How does a small helical protein hold on to a surface that is partly greasy and partly bare backbone? Our target, a thioesterase domain-containing protein, presents a strand, a helix and a neighbouring loop. Their nonpolar side chains invite burial, while their polar groups need new hydrogen-bond partners wherever water is displaced.

Here is the target: MGYQVEEIGYGTARMRMPVDEQHLRPGGTVAGPALRGLADATMYAVVLGMVGPVELAVTTNLTCNFLRRPSMVDIVAEGRILKLGKRLAVGEVSLYSEGDPEPAAHVTATYSIPPESTE

And here is our starting design, a 66-residue minibinder: SEEMMQEIALQVNKLQMRQEAGYLREEGGDKEKEKFLRDFLRWVVKNYPDNKKMIRELRELAKKLL

A model of the two together, with the target as the first chain:
Amino acid sequence: MGYQVEEIGYGTARMRMPVDEQHLRPGGTVAGPALRGLADATMYAVVLGMVGPVELAVTTNLTCNFLRRPSMVDIVAEGRILKLGKRLAVGEVSLYSEGDPEPAAHVTATYSIPPESTE
Amino acid sequence: SEEMMQEIALQVNKLQMRQEAGYLREEGGDKEKEKFLRDFLRWVVKNYPDNKKMIRELRELAKKLL
């Protein structure tokens, strides 16, 4: 487990992937799958904070734009809800190398929220 | 992975407990804080009945926040 939840707000979350938990490509850059994984975890935290426990394995539609090479530092993810409906959550995540105000990546994500169990 | 998502849920629940209990202590008082913590733990047990680690850790956190 490498991801840390640093903050949960109303429709927002901040997460951290520590540098010693990063999956690096040869040459010392953070691999795209690691950034996508952090973005997915961040969106999960945002949705969980808003709607409470939801079942995993909902359909996720992630569009990830890699904007600049991440530095060899912790990666910070800032997520927020764009739209929260009964069955659908749309949000975005900006991923930063710590200390750099310009994002390394930006992600738009859609989560399906399953209907509540009638149990 | 499901293990990763359960660990994230634990971290979120801890943060929400600390943030709300801290707010209630500063703004309202101990009665509202105690009610919130009791209700939050009930909610955790109802929604995560098989996650013994989460239930144990959140109970210990609630004791510290009282």

Every structure here is computed, and changes in binding are judged by a prediction model's score for the interface, with no laboratory measurement.

At the start, the binder's first helix lies across target residues Y3, V5, I8, Y44 and L48, and its second helix meets the target loop at P53. We compare each variant with the best design so far, which we call the reference. Swaps are always in the binder.

## Variant 1: A9M

We begin with A9M, which is inferior by the score. Binder A9, in the first helix, only grazes target Y44 and L48. With methionine there, the binder cannot be placed reliably, so perhaps the space is too tight for a long side chain.

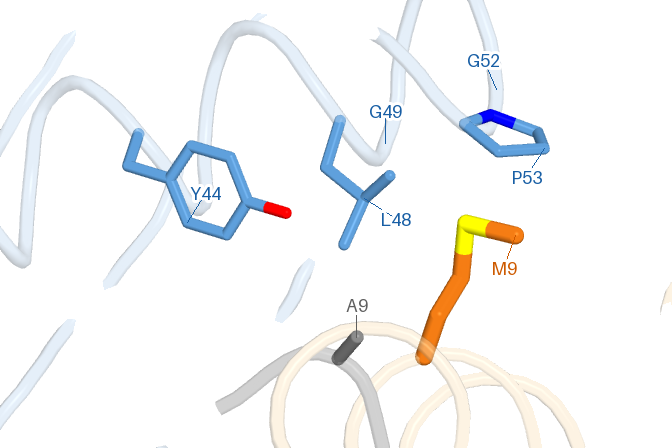
A9M is overlaid on the earlier pose near target Y44 and L48, with the old side chain gray, the new one orange and target residues blue. Dashes in these pictures mark polar contacts in a single prediction; the text goes by what most predictions agree on, which may be fewer bonds.

## Variant 2: E2D and E7M

The pair E2D and E7M is also inferior by the score. Neither first-helix glutamate has a steady target contact, yet the modelled complex becomes uncertain. The contacts do not explain this.

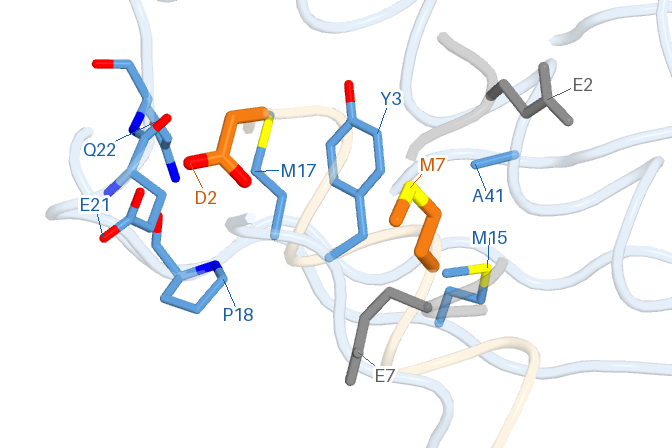
E2D and E7M are overlaid on the earlier pose, with target Y3, M15 and M17.

## Variant 3: A9G and N47I

Combining A9G with N47I gives a design that is superior by the score, and it becomes the reference. Binder G9 skims target Y44 and L48, as alanine did. In the second helix, N47 touched only target P53, whereas I47 also reaches V54 and E55.

Elsewhere, binder M5 meets target D40, binder F40 meets target P53, and binder Q16 hydrogen-bonds to the backbone of target G49, while binder I8 leaves target A45. This variant alone cannot divide the credit between the swaps.

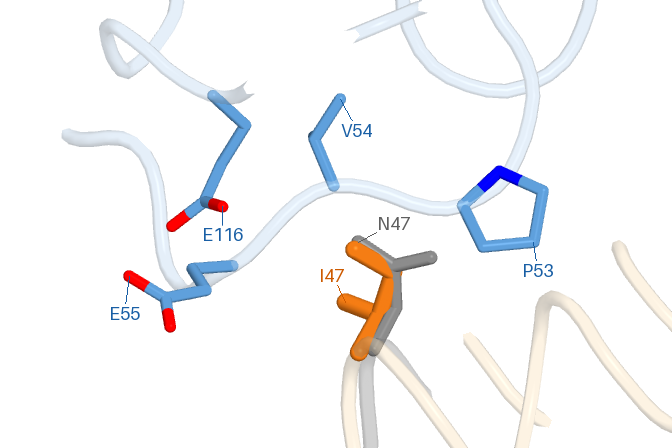
N47I is shown near target P53, V54 and E55, with the old binder overlaid on the new pose.

## Variant 4: I47N

Reversing one swap, I47N, is far inferior by the score. Binder I47 lay against target P53, V54 and E55, and without it no dependable pose emerges. We can infer that isoleucine matters in this background, and that A9G alone does not deliver the previous gain.

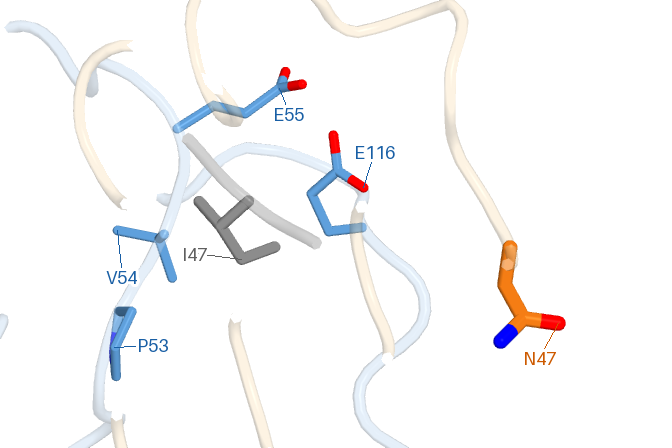
I47N is overlaid on the earlier pose beside target P53, V54 and E55.

## Variant 5: L15G

By the score, L15G is inferior by a wide margin. Binder L15 rests on target E7 and I8, and the glycine variant has no clear placement. Glycine removes that packing surface and tends to loosen helices; either effect could contribute.

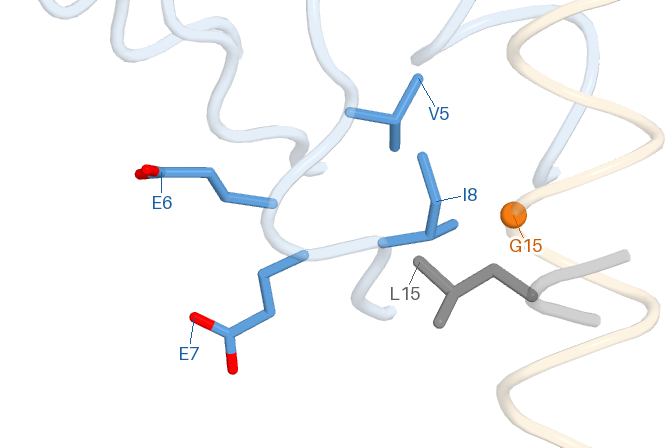
L15G is shown beside target V5, E6, E7 and I8.

## Variant 6: Q16R and Y48F

Q16R with Y48F proves inferior by the score. In the reference, binder Q16 hydrogen-bonds to the backbone of target G49. Binder Y48, in the loop after the second helix, covers target P53 and V54 and bonds to the V54 backbone. The new pose is uncertain. Losing the tyrosine hydroxyl is a plausible cost, but we cannot separate it from the arginine's effect.

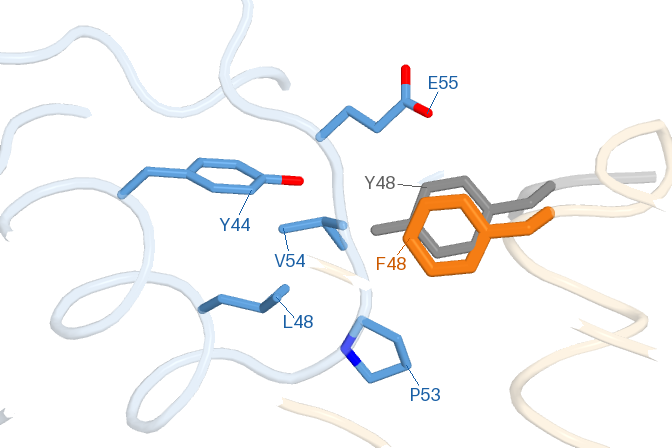
Y48F is shown with target Y44, P53 and V54.

## Variant 7: V12E and I47Q

Together, V12E and I47Q are far inferior by the score. Binder V12 nestles among target V5, I8, A45 and L48, while binder I47 lies along the target loop. The variant finds no convincing pose. Burying a charge in that nonpolar pocket is probably costly, though the glutamine may share the blame.

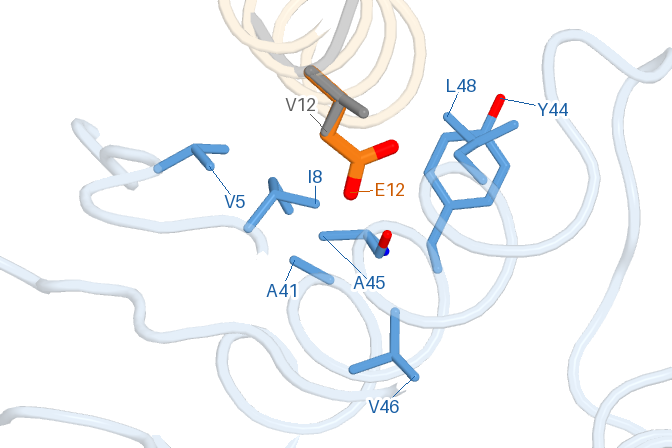
V12E is overlaid on the earlier pose among target V5, I8, A45 and L48.

## Variant 8: W43R

The single swap W43R is superior by the score, and we carry it forward. Binder W43, in the second helix, contacts target P53 and hydrogen-bonds to its backbone. Arginine keeps both interactions, adding a bond to the backbone of target V51 and a salt bridge with target E116. Binder V44 also settles against the proline. Arginine likely suits this loop because its long stem can pack while its charged tip serves several oxygen acceptors.

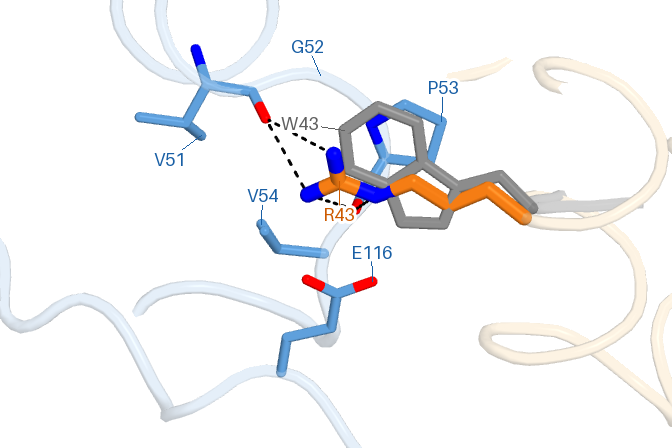
W43R is shown with target V51, P53 and E116.

## Variant 9: V12I

V12I comes out inferior by the score. Isoleucine keeps valine's contacts with target V5, I8, A45 and L48, and adds Y44. However, binder M5 loses target D40, and binder R43 loses its bond to target V51. The extra carbon may nudge the binder out of position, so that a local contact comes at a cost elsewhere.

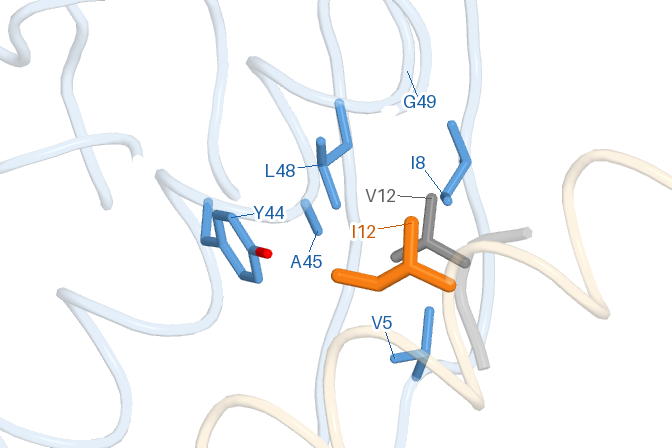
V12I is shown among target V5, I8, Y44, A45 and L48.

## Variant 10: L15I and R43K

With L15I and R43K, the score is about level, and the reference stays. Binder I15 adds target V5 to leucine's contact with target I8. Binder K43 still touches target P53 but lacks arginine's backbone bonds and salt bridge. A gain may offset a loss, or both swaps may matter little.

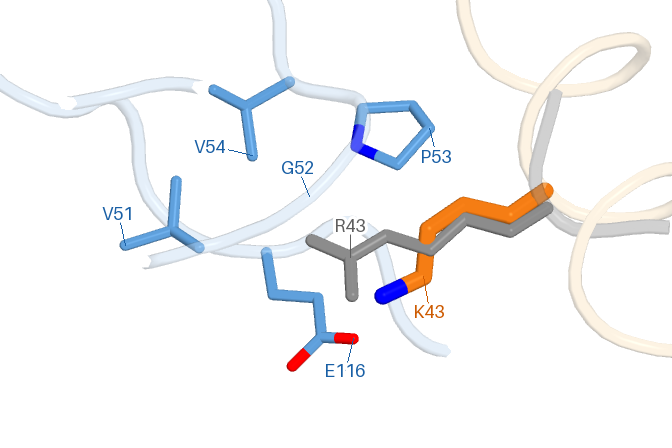
R43K is shown near target V51, P53 and E116.

## Variant 11: I47F and Y48L

The score rates I47F with Y48L as inferior. Of isoleucine's partners on the target loop, binder F47 keeps only V54. Binder L48 retains target P53 but loses tyrosine's packing and hydrogen bond at V54, and binder R43 loses its backbone bonds too. Nonpolar character alone seems insufficient here without the appropriate shape and donors.

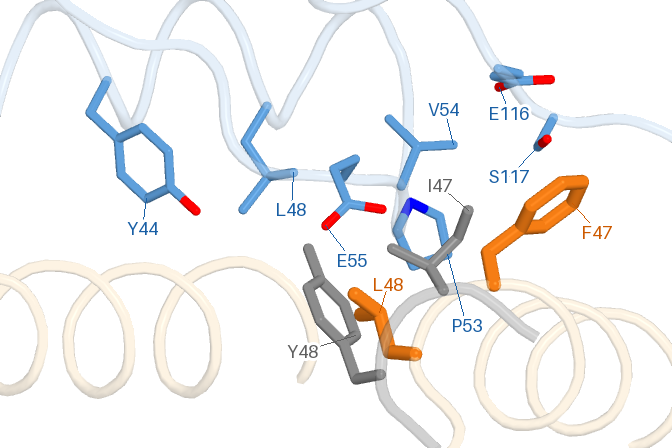
I47F and Y48L are shown around target P53, V54 and E55.

## Variant 12: I8V and I47N

Pairing I8V with I47N is superior by the score, and both enter the reference. Binder V8 keeps target Y3, M15 and Y44 while releasing A41. Binder N47 gives up packing against target P53 and E55, keeps V54, and hydrogen-bonds to E116 and the P53 backbone. Binder R43 loses its own bond to that proline.

Remember that I47N was very costly earlier. Now the binder carries R43 and V8, and either might allow asparagine to find these partners. A swap's value evidently depends on its surroundings.

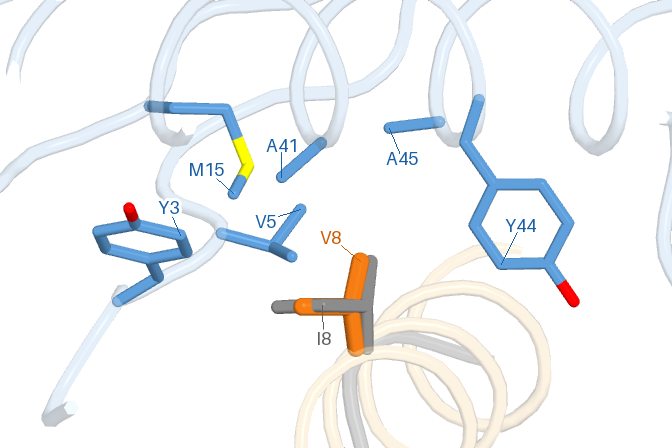
I8V is shown with target Y3, M15, A41 and Y44.

## Variant 13: N13F and Q16I

N13F and Q16I yield a variant superior by the score, our next reference. Binder N13 hardly reached target L48 and P53, whereas F13 lies against both. Binder I16 gives up glutamine's bond to target G49 and only brushes the surface, while binder L15 gains target V5. The ring spanning the target's helix and loop is an attractive explanation, although neither swap is tested alone.

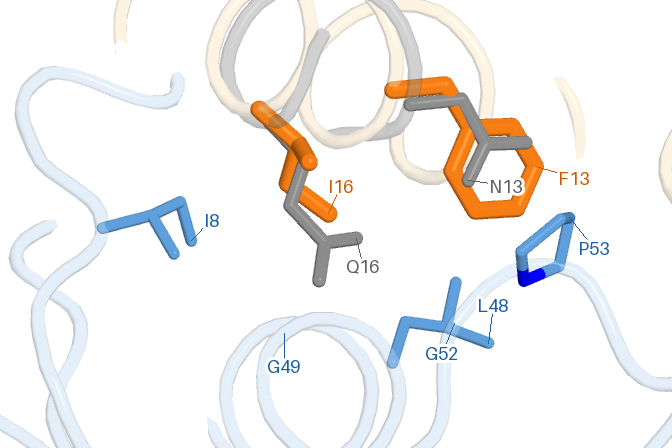
N13F and Q16I are shown near target L48, G49 and P53.

## Variant 14: G9L and Y48A

G9L plus Y48A is greatly inferior by the score. Binder L9 now presses on target Y44 and L48, but binder A48 loses all of tyrosine's hold on target P53 and V54. Binder M5 and L15 also lose target D40 and V5, respectively. The missing tyrosine, crowding by leucine, or both could be responsible.

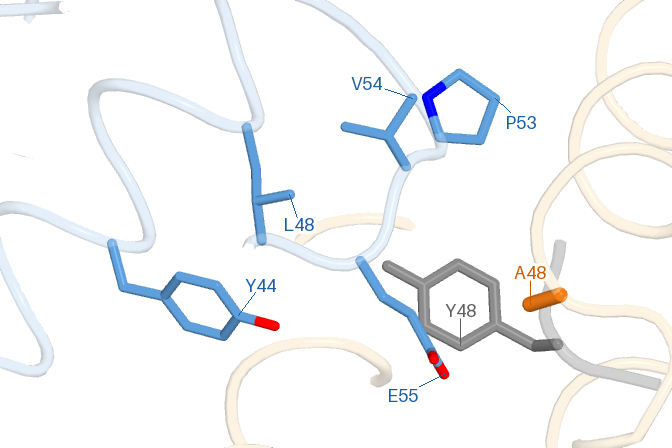
Y48A is shown with target Y44, P53 and V54.

## Variant 15: Y23E

Y23E leaves the score essentially unchanged and is not kept. Neither side chain at this first-helix position makes steady contact with the target, which fits the result.

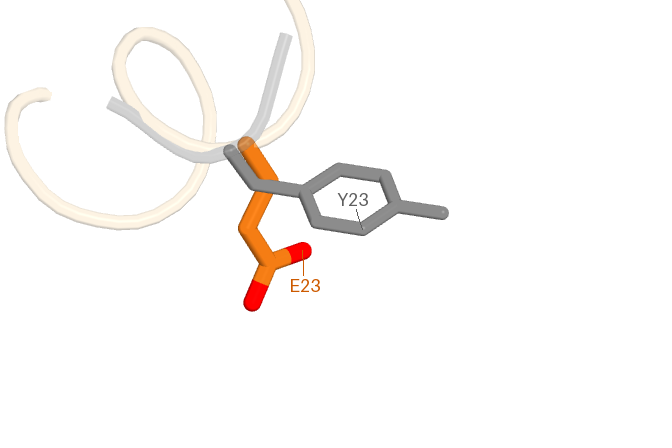
Y23E is shown with no target residue close enough to draw.

## Variant 16: R43Y and Y48V

R43Y with Y48V is far inferior by the score. Binder Y43 preserves arginine's contact with target P53 and its bond to the V51 backbone. Binder V48 touches the proline but loses target V54 altogether. Packing shifts elsewhere: binder F13 and I16 gain contacts, while V12, L15 and F40 lose some. Suspicion again falls on removing Y48, though the swap is not isolated.

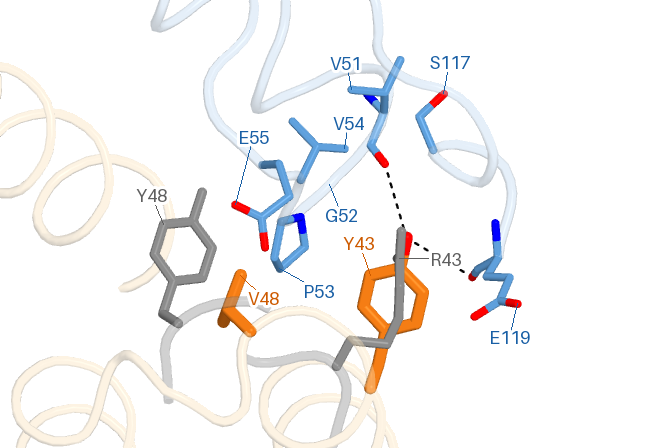
R43Y and Y48V are shown along target V51, P53 and V54.

## Variant 17: M4L and K46Y

M4L and K46Y roughly tie with the reference by the score, so neither is retained. Binder L4 keeps target Y3 but loses M1. Binder Y46 trades lysine's salt bridge with target E119 for packing and a hydrogen bond at S117, and binder N47 gains packing on target P53. These exchanges may simply balance.

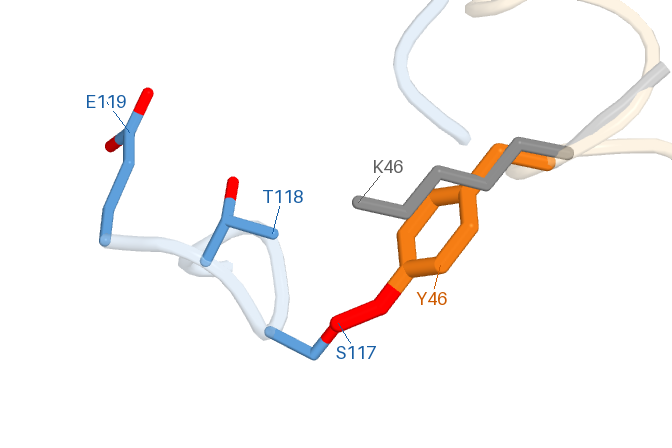
K46Y is shown beside target S117, T118 and E119.

## Variant 18: G9A and Y23E

G9A with Y23E is superior by the score, and both are kept. Binder A9 sits against target Y44, which glycine scarcely reached, while position 23 still has no steady target contact. Because Y23E alone made no clear difference to the same reference, alanine probably earns the credit. Its methyl group may fill a small gap and steady the helix.

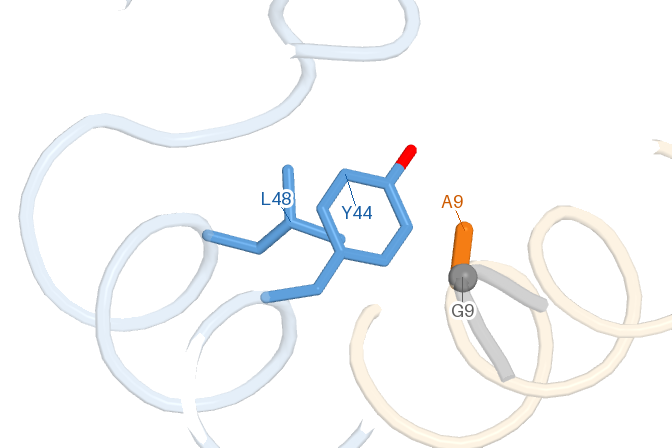
G9A is shown next to target Y44 and L48.

## What this target asks of a binder

That last variant is the best overall: SEEMMQEVALQVFKLIMRQEAGELREEGGDKEKEKFLRDFLRRVVKNYPDNKKMIRELRELAKKLL

It is far superior to the start by the score, and its interface is predicted with confidence. The net swaps are I8V, N13F, Q16I, Y23E and W43R, since positions 9 and 47 have returned to their original residues.

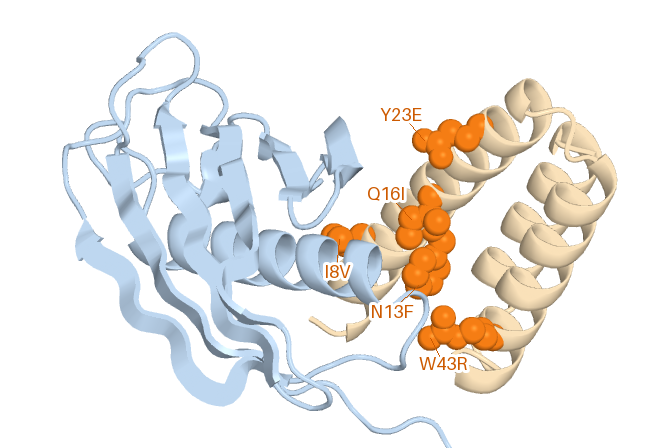
The final complex shows the target in pale blue and the binder in pale orange, with side chains that differ from the start as orange spheres.

Along the first helix, the predictions favor a closely fitted nonpolar face. Binder M4, M5 and V8 cover the region around target Y3, M15 and Y44. Binder V12 fills the pocket of target V5, I8, A45 and L48, L15 covers the adjoining strand, and F13 spans target L48 and P53. Position 9 does best small, with alanine preferred in the final setting. Binder Q11 and Q19 hydrogen-bond to the target backbone in and beside the strand, though no swap tests them.

At the target loop, the predictions favor packing combined with hydrogen-bond donors. Binder R43, N47 and Y48 bond to the backbones of target V51, P53 and V54, respectively, and the first two also engage target E116. The choice between asparagine and isoleucine at position 47 depends on the rest of the binder.

The predictions argue against long side chains at position 9, extra bulk or charge at 12, glycine at 15, and replacing Y48, although the evidence on that charge and on Y48 comes only from paired swaps. For better predicted binding, match side-chain size to the nonpolar patch, and give the loop's exposed backbone its hydrogen-bond partners.